# Fitting a Minibinder to a PRC-Barrel Domain

The target, a PRC-barrel domain-containing protein from Pseudomonadota, posed a problem of mixed chemistry. Its strands carried acidic, basic and amide side chains that needed polar partners, while its loops presented a tyrosine and adjacent leucines that called for nonpolar cover.

Target sequence: MIDINSNIYDTGPGNNDHKGPGPELMGARTLTGDNVVNHADEYLGEVKEIMLDMQAGRIAYVVVAHGGLLGIGEKLFAIPWTALTLDTVNKRFILNIEKSHFDNAPGFDPEQWPDMADEIWVDSVHAHYGTKT

Starting binder, 91 residues: DRYLTKKEMLEIVEAAVKWLKKNASPEEAEKKKKALYEYSEKIGEDEGDKFLKGIKNVMVYVKPSARIAEKFKYLMKYGTVEEIIEFILEQ

Folding the sequences together gives this model.
Amino acid sequence: MIDINSNIYDTGPGNNDHKGPGPELMGARTLTGDNVVNHADEYLGEVKEIMLDMQAGRIAYVVVAHGGLLGIGEKLFAIPWTALTLDTVNKRFILNIEKSHFDNAPGFDPEQWPDMADEIWVDSVHAHYGTKT
Amino acid sequence: DRYLTKKEMLEIVEAAVKWLKKNASPEEAEKKKKALYEYSEKIGEDEGDKFLKGIKNVMVYVKPSARIAEKFKYLMKYGTVEEIIEFILEQ
């Protein structure tokens, strides 16, 4: 059976390149605390949580902490997995947006997580990062 | 989990405060100075990773440099207190 190029896209890093987590496997705990940066050498935040689609067996979102200082004022941002590139050599995530664009992202308080099944919320997040649901 | 004595924490805070005075407005530097000293008093000596992450977060709040964040992550695992202080002061 010819694979499409094919029907194998059920998980993986954001750009489907060899440079994603496969064939290199990463523990989920290893990813928590990794820095998120952009190509302009700007720090955007650090990974707080990995949200899994338990039905599909995939990473749906990476939750990034930004703006918190000394345990106070932390704001969380859900970033679609497909918007991120995992740099396994330097143990970091790359999100190729300008810092100002990220500063305007829809974020939420750590005590007030959004309903991540809400289609309006899902659509707004993907629209912000230019990704498809 | 890195162990840091309270004396070592204070040395690192003093370096961060010197850095703040060069890199932040006087008002912001004073606010962050007070917050850093309070933080170092509250953090246990067995919570050195949490302490160092706090120092990093103050620095990247003021100057959001990927290089600072990445070097700090390295130094949290492998750096001596002296190397951490030198890095802070050189930024």

All structures and outcomes here were computed, with each verdict resting on a predicted interface and none on an experiment.

Initially, binder helices 2 and 3 covered target Leu69 and Leu70, and helix 3 offered lysines to target Glu46. The following loop and helix 4 made backbone hydrogen bonds with target Tyr43, Asp41 and Asn35. Below, residues belong to the binder unless assigned to the target, and the parent is the best design at that point.

## Candidate 1

The pair p.Tyr61Trp/p.Ala66Lys scored far below the starting design. Tyr61 in helix 3 had rested against target Leu69, while Ala66 in helix 4 had nestled against target Val37 and Asp41. The candidate could not be placed reliably on the target. Either larger side chain may have crowded the interface.

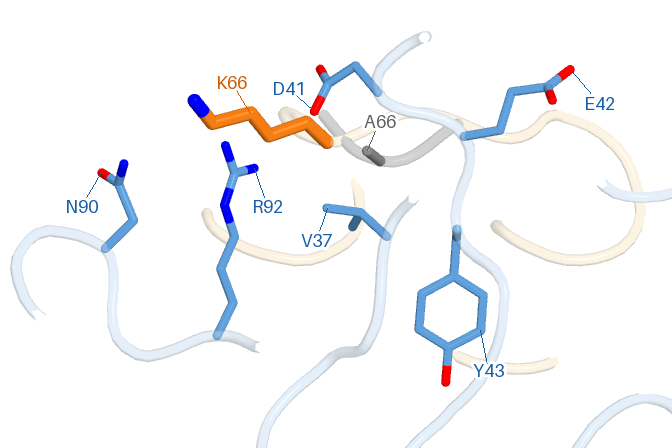
The p.Ala66Lys substitution near target Val37, Asp41 and Arg92, with the old side chain gray, the new one orange and target residues blue. The close-ups each come from a single predicted structure, whose polar contacts are dashed; the discussion ignores those that don't recur across predictions.

## Candidate 2

With p.Glu70Asp, predicted affinity increased, and the candidate became the parent. Glu70 in helix 4 had lain against target Arg92 and formed a salt bridge with it. Aspartate kept the bridge and added a hydrogen bond to target Asn35. Being one methylene shorter, it probably held its carboxylate where both partners could reach it.

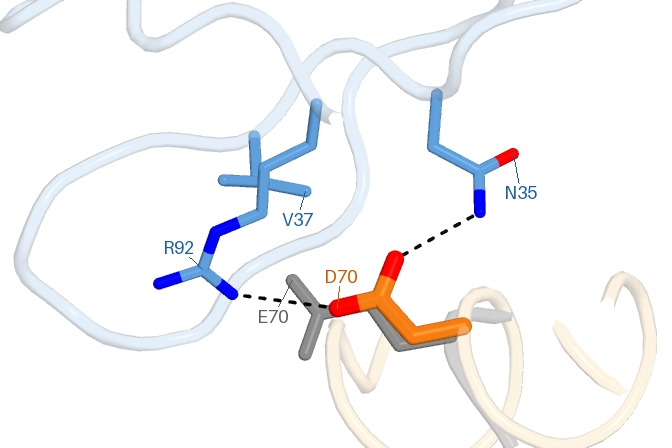
The p.Glu70Asp substitution beside target Asn35, Val37 and Arg92.

## Candidate 3

The combination p.Pro64Ala/p.Asp70Thr/p.Lys73Arg greatly underperformed the parent in silico. Loop residue Pro64 had shared a backbone hydrogen bond with target Tyr43, while Asp70 and Lys73 in helix 4 had paired with target Arg92 and Asp34, respectively. No dependable binding geometry emerged. A looser loop or the missing carboxylate could have contributed, but the effects were not separated.

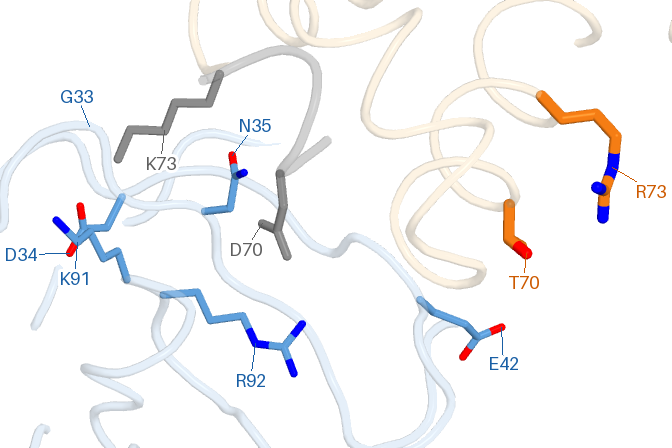
The p.Asp70Thr/p.Lys73Arg substitutions laid onto the parent's pose, near target Asp34, Asn35 and Arg92.

## Candidate 4

The substitution p.Ala16Val scored about level with the parent and was not kept. Neither residue at this helix 1 position made lasting contact with the target, so the added bulk had no evident partner. Elsewhere, Leu36 lost contact with target Leu70 at no apparent cost.

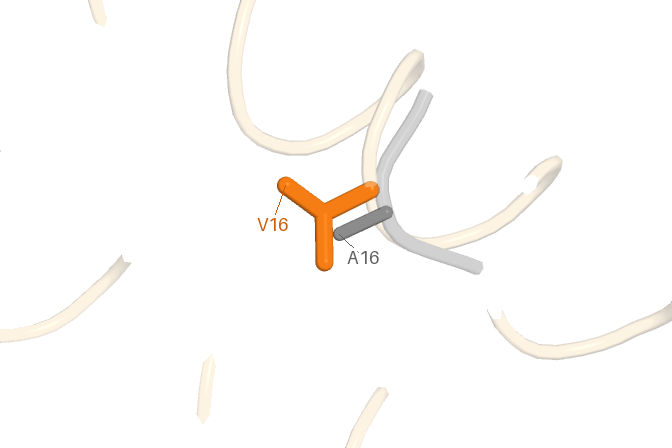
The p.Ala16Val substitution, with no target residue near enough to draw.

## Candidate 5

Together, p.Ala35Tyr/p.Lys73Asn were predicted to diminish binding. In helix 2, Ala35 had only grazed target Leu70; tyrosine reached target Leu69, but Leu36 and Val58 lost their contacts with target Leu70. Asn73 preserved a hydrogen bond to the backbone of target Gly33 and traded the salt bridge with target Asp34 for a hydrogen bond to target Asn35. The gains apparently did not repay the losses.

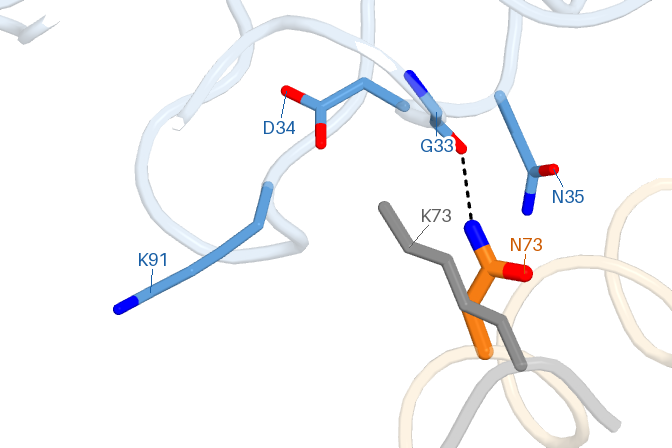
The p.Lys73Asn substitution near target Gly33, Asp34 and Asn35.

## Candidate 6

The candidate carrying p.Lys32Leu/p.Lys50Glu/p.Lys56Arg outperformed the parent in silico, and all three substitutions were carried forward. In helix 3, Arg56 retained the salt bridge to target Glu46 but gave up lysine's contacts with target Asn35 and Tyr43. Leu32 in helix 2 met target Leu69 more lightly than lysine had, and position 50 stayed outside the interface. Arginine's broad guanidinium group may suit a carboxylate well, but the contacts did not explain the gain.

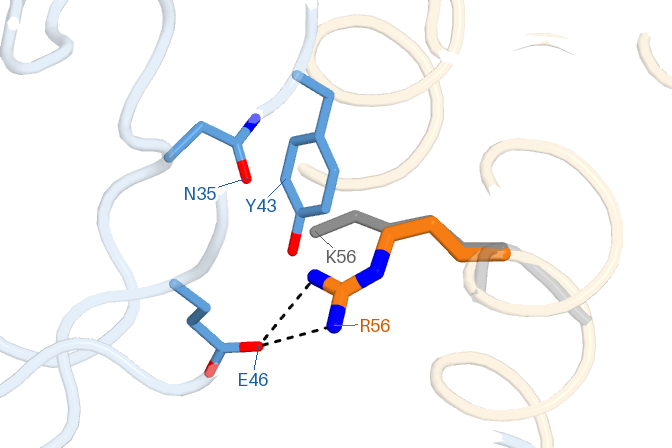
The p.Lys56Arg substitution with target Asn35, Tyr43 and Glu46.

## Candidate 7

Predicted affinity was essentially unchanged by p.Tyr39Phe/p.Ala66Gly, so the parent stood. Phe39 in helix 2 still covered target Leu70, suggesting that the ring mattered more than the hydroxyl. Gly66 lost alanine's packing against target Val37 and Asp41 but kept the backbone hydrogen bond to the latter. Arg67 gained a backbone hydrogen bond to the same aspartate, perhaps compensating.

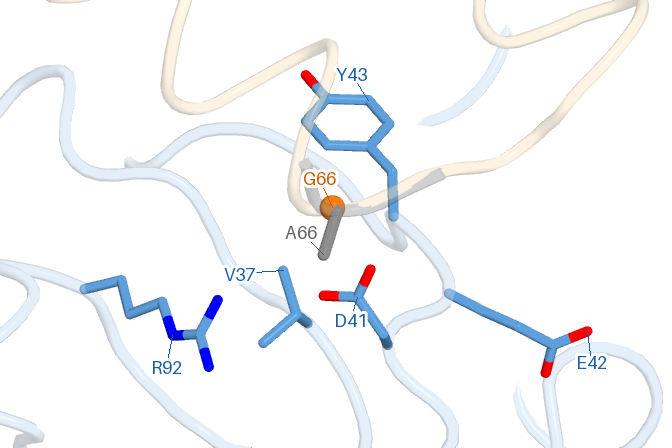
The p.Ala66Gly substitution beside target Val37 and Asp41.

## Candidate 8

With p.Ala35Ile/p.Lys53Met, predicted affinity decreased sharply. Ile35 merely brushed the target leucines. Lys53 in helix 3 had formed a salt bridge with target Glu46, despite lying near the positive target Lys48, whereas methionine found no stable partner. Val58 also lost target Leu70, and the hydrogen bonds of Arg56 and Lys73 rearranged. The missing bridge was a plausible cause, although isoleucine could have shared the blame.

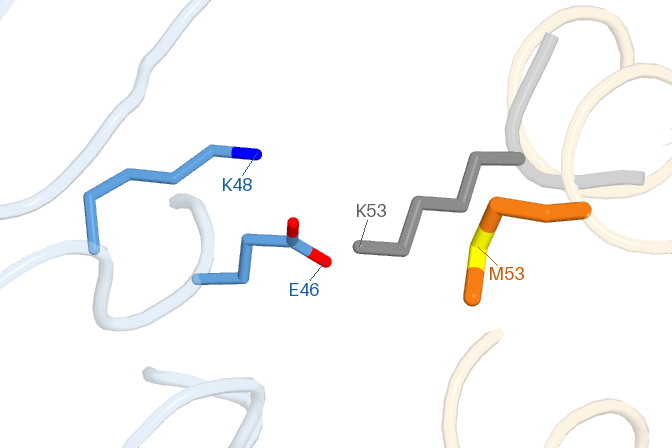
The p.Lys53Met substitution near target Glu46 and Lys48.

## Candidate 9

On its own, p.Ala69Thr scored far below the parent. Ala69 in helix 4 had sat against target Tyr43 while its backbone bonded to target Asn35. Threonine kept these interactions and added a hydrogen bond to the same asparagine, so the contacts alone did not account for the drop. A polar, β-branched side chain may have fitted poorly here, and threonine also favors helices less than alanine does.

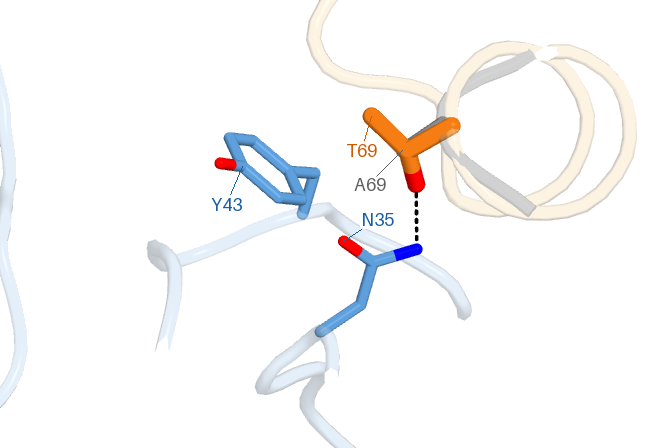
The p.Ala69Thr substitution beside target Asn35 and Tyr43.

## Candidate 10

The substitution p.Lys73His roughly matched the parent in silico and was not adopted. Lysine's salt bridge to target Asp34 and hydrogen bond to the backbone of target Lys91 gave way to a hydrogen bond with the backbone of target Gly33. The bridge therefore seemed replaceable, at least when histidine supplied another polar contact.

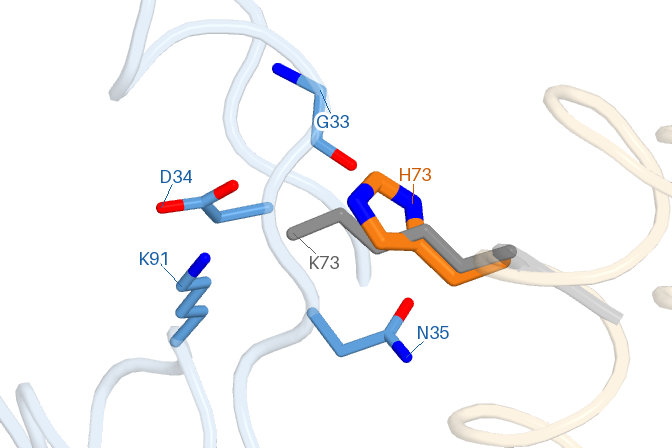
The p.Lys73His substitution with target Gly33, Asp34 and Lys91.

## Candidate 11

The pair p.Ala69Ser/p.Lys73Gly was predicted to diminish binding greatly. Ser69 maintained alanine's contacts with target Asn35 and Tyr43, but Gly73 engaged neither target Asp34 nor target Lys91. Both substitutions also lowered helix propensity, so a less stable helix 4 may have compounded the lost contacts.

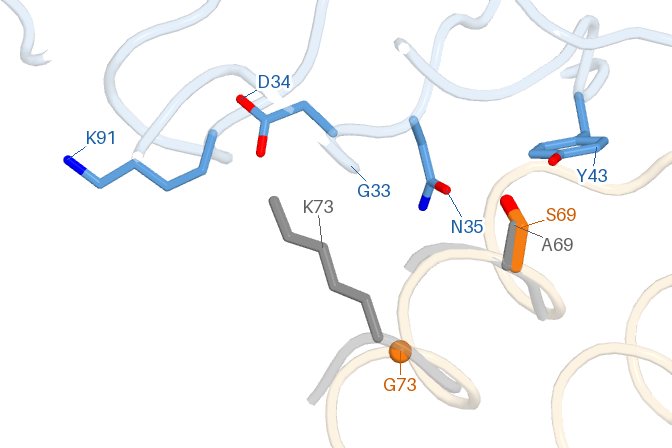
The p.Ala69Ser/p.Lys73Gly substitutions near target Asp34, Asn35, Tyr43 and Lys91.

## Candidate 12

The combination p.Asp49Glu/p.Val60Leu/p.Tyr78Glu scored on a par with the parent, which was retained. Leu60 in helix 3 leaned against target Tyr43 as valine had, suggesting room for a somewhat larger aliphatic group. Positions 49 in helix 3 and 78 in helix 4 had no persistent target partner before or after.

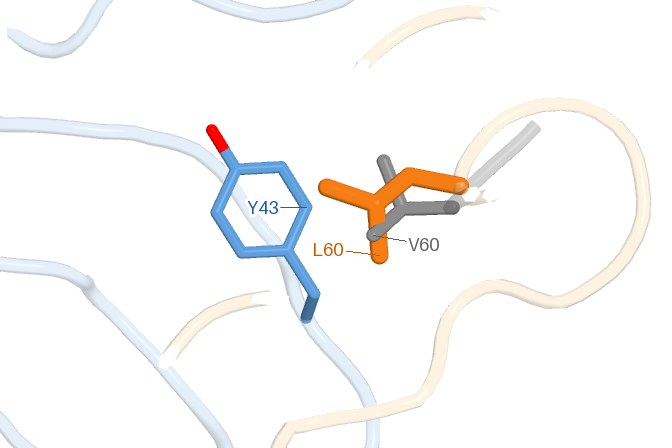
The p.Val60Leu substitution beside target Tyr43.

## Candidate 13

The substitutions p.Glu11Lys/p.Lys63Asn were predicted to boost binding, and this candidate became the parent. Neither position 11 in helix 1 nor position 63 in the loop consistently touched the target in either design. Contacts thus offered no explanation, though altered charge distribution or loop conformation might have helped indirectly.

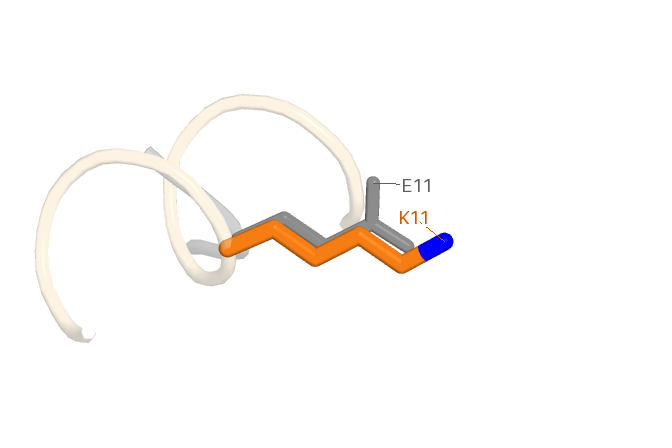
The p.Glu11Lys substitution, with no target residue close enough to show.

## Candidate 14

Predicted affinity decreased with p.Arg56Gln. The salt bridge to target Glu46 disappeared, and neutral glutamine only skimmed target Asn35. Lys73 also lost its links to target Asp34 and Lys91, while Leu32 and Asn57 gained contacts with the target's leucine loop. The result suggested that positive charge at position 56 was worth more than those additions.

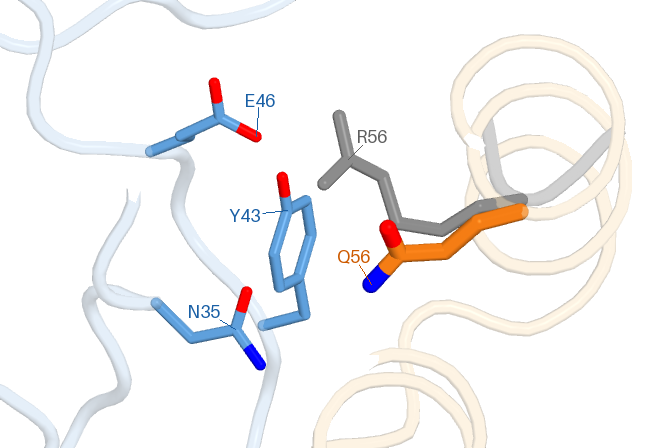
The p.Arg56Gln substitution near target Asn35, Tyr43 and Glu46.

## Candidate 15

The candidate with p.Ala35Lys/p.Arg56Phe/p.Ala69Leu underperformed by a wide margin in silico. Lys35, like alanine, scarcely reached target Leu70. Phe56 exchanged the salt bridge with target Glu46 for contact with target Tyr43. The binder's new Leu69 also met that tyrosine but lost the backbone hydrogen bond to target Asn35, and Lys73 released target Lys91. Nonpolar bulk seemed a poor replacement for these polar links, though no single cause was isolated.

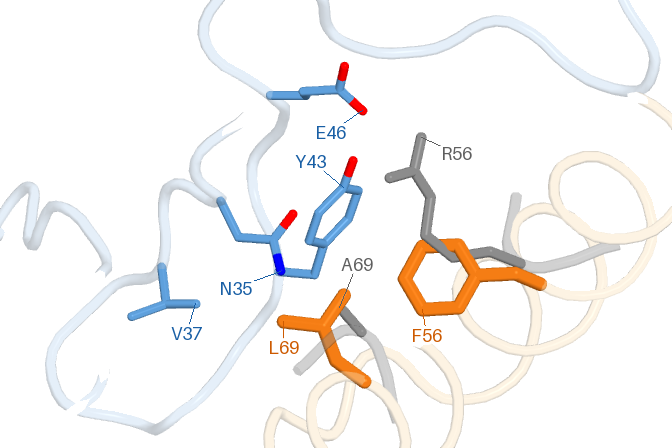
The p.Arg56Phe/p.Ala69Leu substitutions with target Asn35, Tyr43 and Glu46.

## Candidate 16

The pair p.Pro64His/p.Ala69Gly scored far below the parent. Pro64 had contacted target Tyr43 and Lys99, and Ala69 target Asn35 and Tyr43, but the candidate's placement was too uncertain to assign contacts. Removing proline and introducing glycine both free the backbone, which may have unsettled this hydrogen-bonded segment.

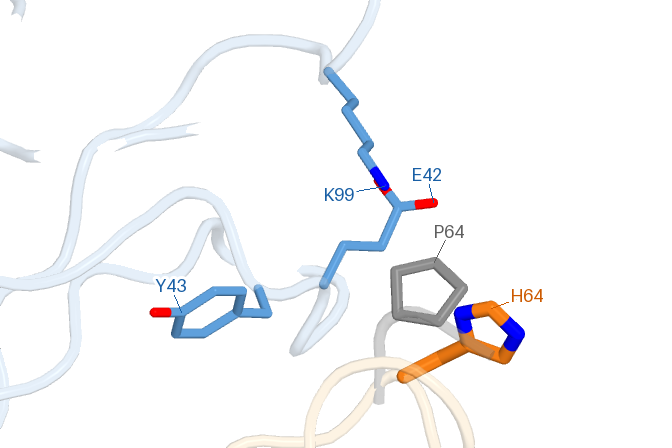
The p.Pro64His substitution near target Glu42, Tyr43 and Lys99.

## The resulting design and its lessons

Candidate 13 was the best overall. It carried p.Glu11Lys/p.Lys32Leu/p.Lys50Glu/p.Lys56Arg/p.Lys63Asn/p.Glu70Asp and scored far above the starting design, with a confidently predicted interface.

Final sequence: DRYLTKKEMLKIVEAAVKWLKKNASPEEAEKLKKALYEYSEKIGEDEGDEFLKGIRNVMVYVNPSARIADKFKYLMKYGTVEEIIEFILEQ

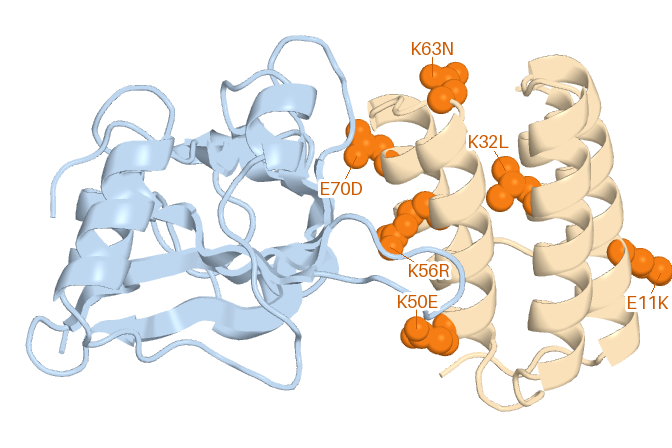
The whole final complex, with the target pale blue, the binder pale orange and side chains that differ from the start as orange spheres.

The predictions favored nonpolar cover for the target's loops: Leu36, Tyr39 and Val58 against target Leu70, Tyr61 against target Leu69, and Val60 against target Tyr43. Phenylalanine at 39 and leucine at 60 appeared acceptable. Along the strands they favored complementary charges, with Lys53 and Arg56 facing target Glu46, and the short Asp70 linking target Arg92 and Asn35. Lys73 paired with target Asp34, although histidine served about equally well through a different contact.

Where the binder's backbone bonded to the target, the predictions favored proline at 64, a small residue at 66 and alanine at 69. Single substitutions argued against threonine at 69 and neutral glutamine at 56. Combined substitutions warned, less conclusively, against bulk at 35, 61, 66 or 69, loss of charge at 53 or 70, and loosening the backbone at 64, 69 or 73.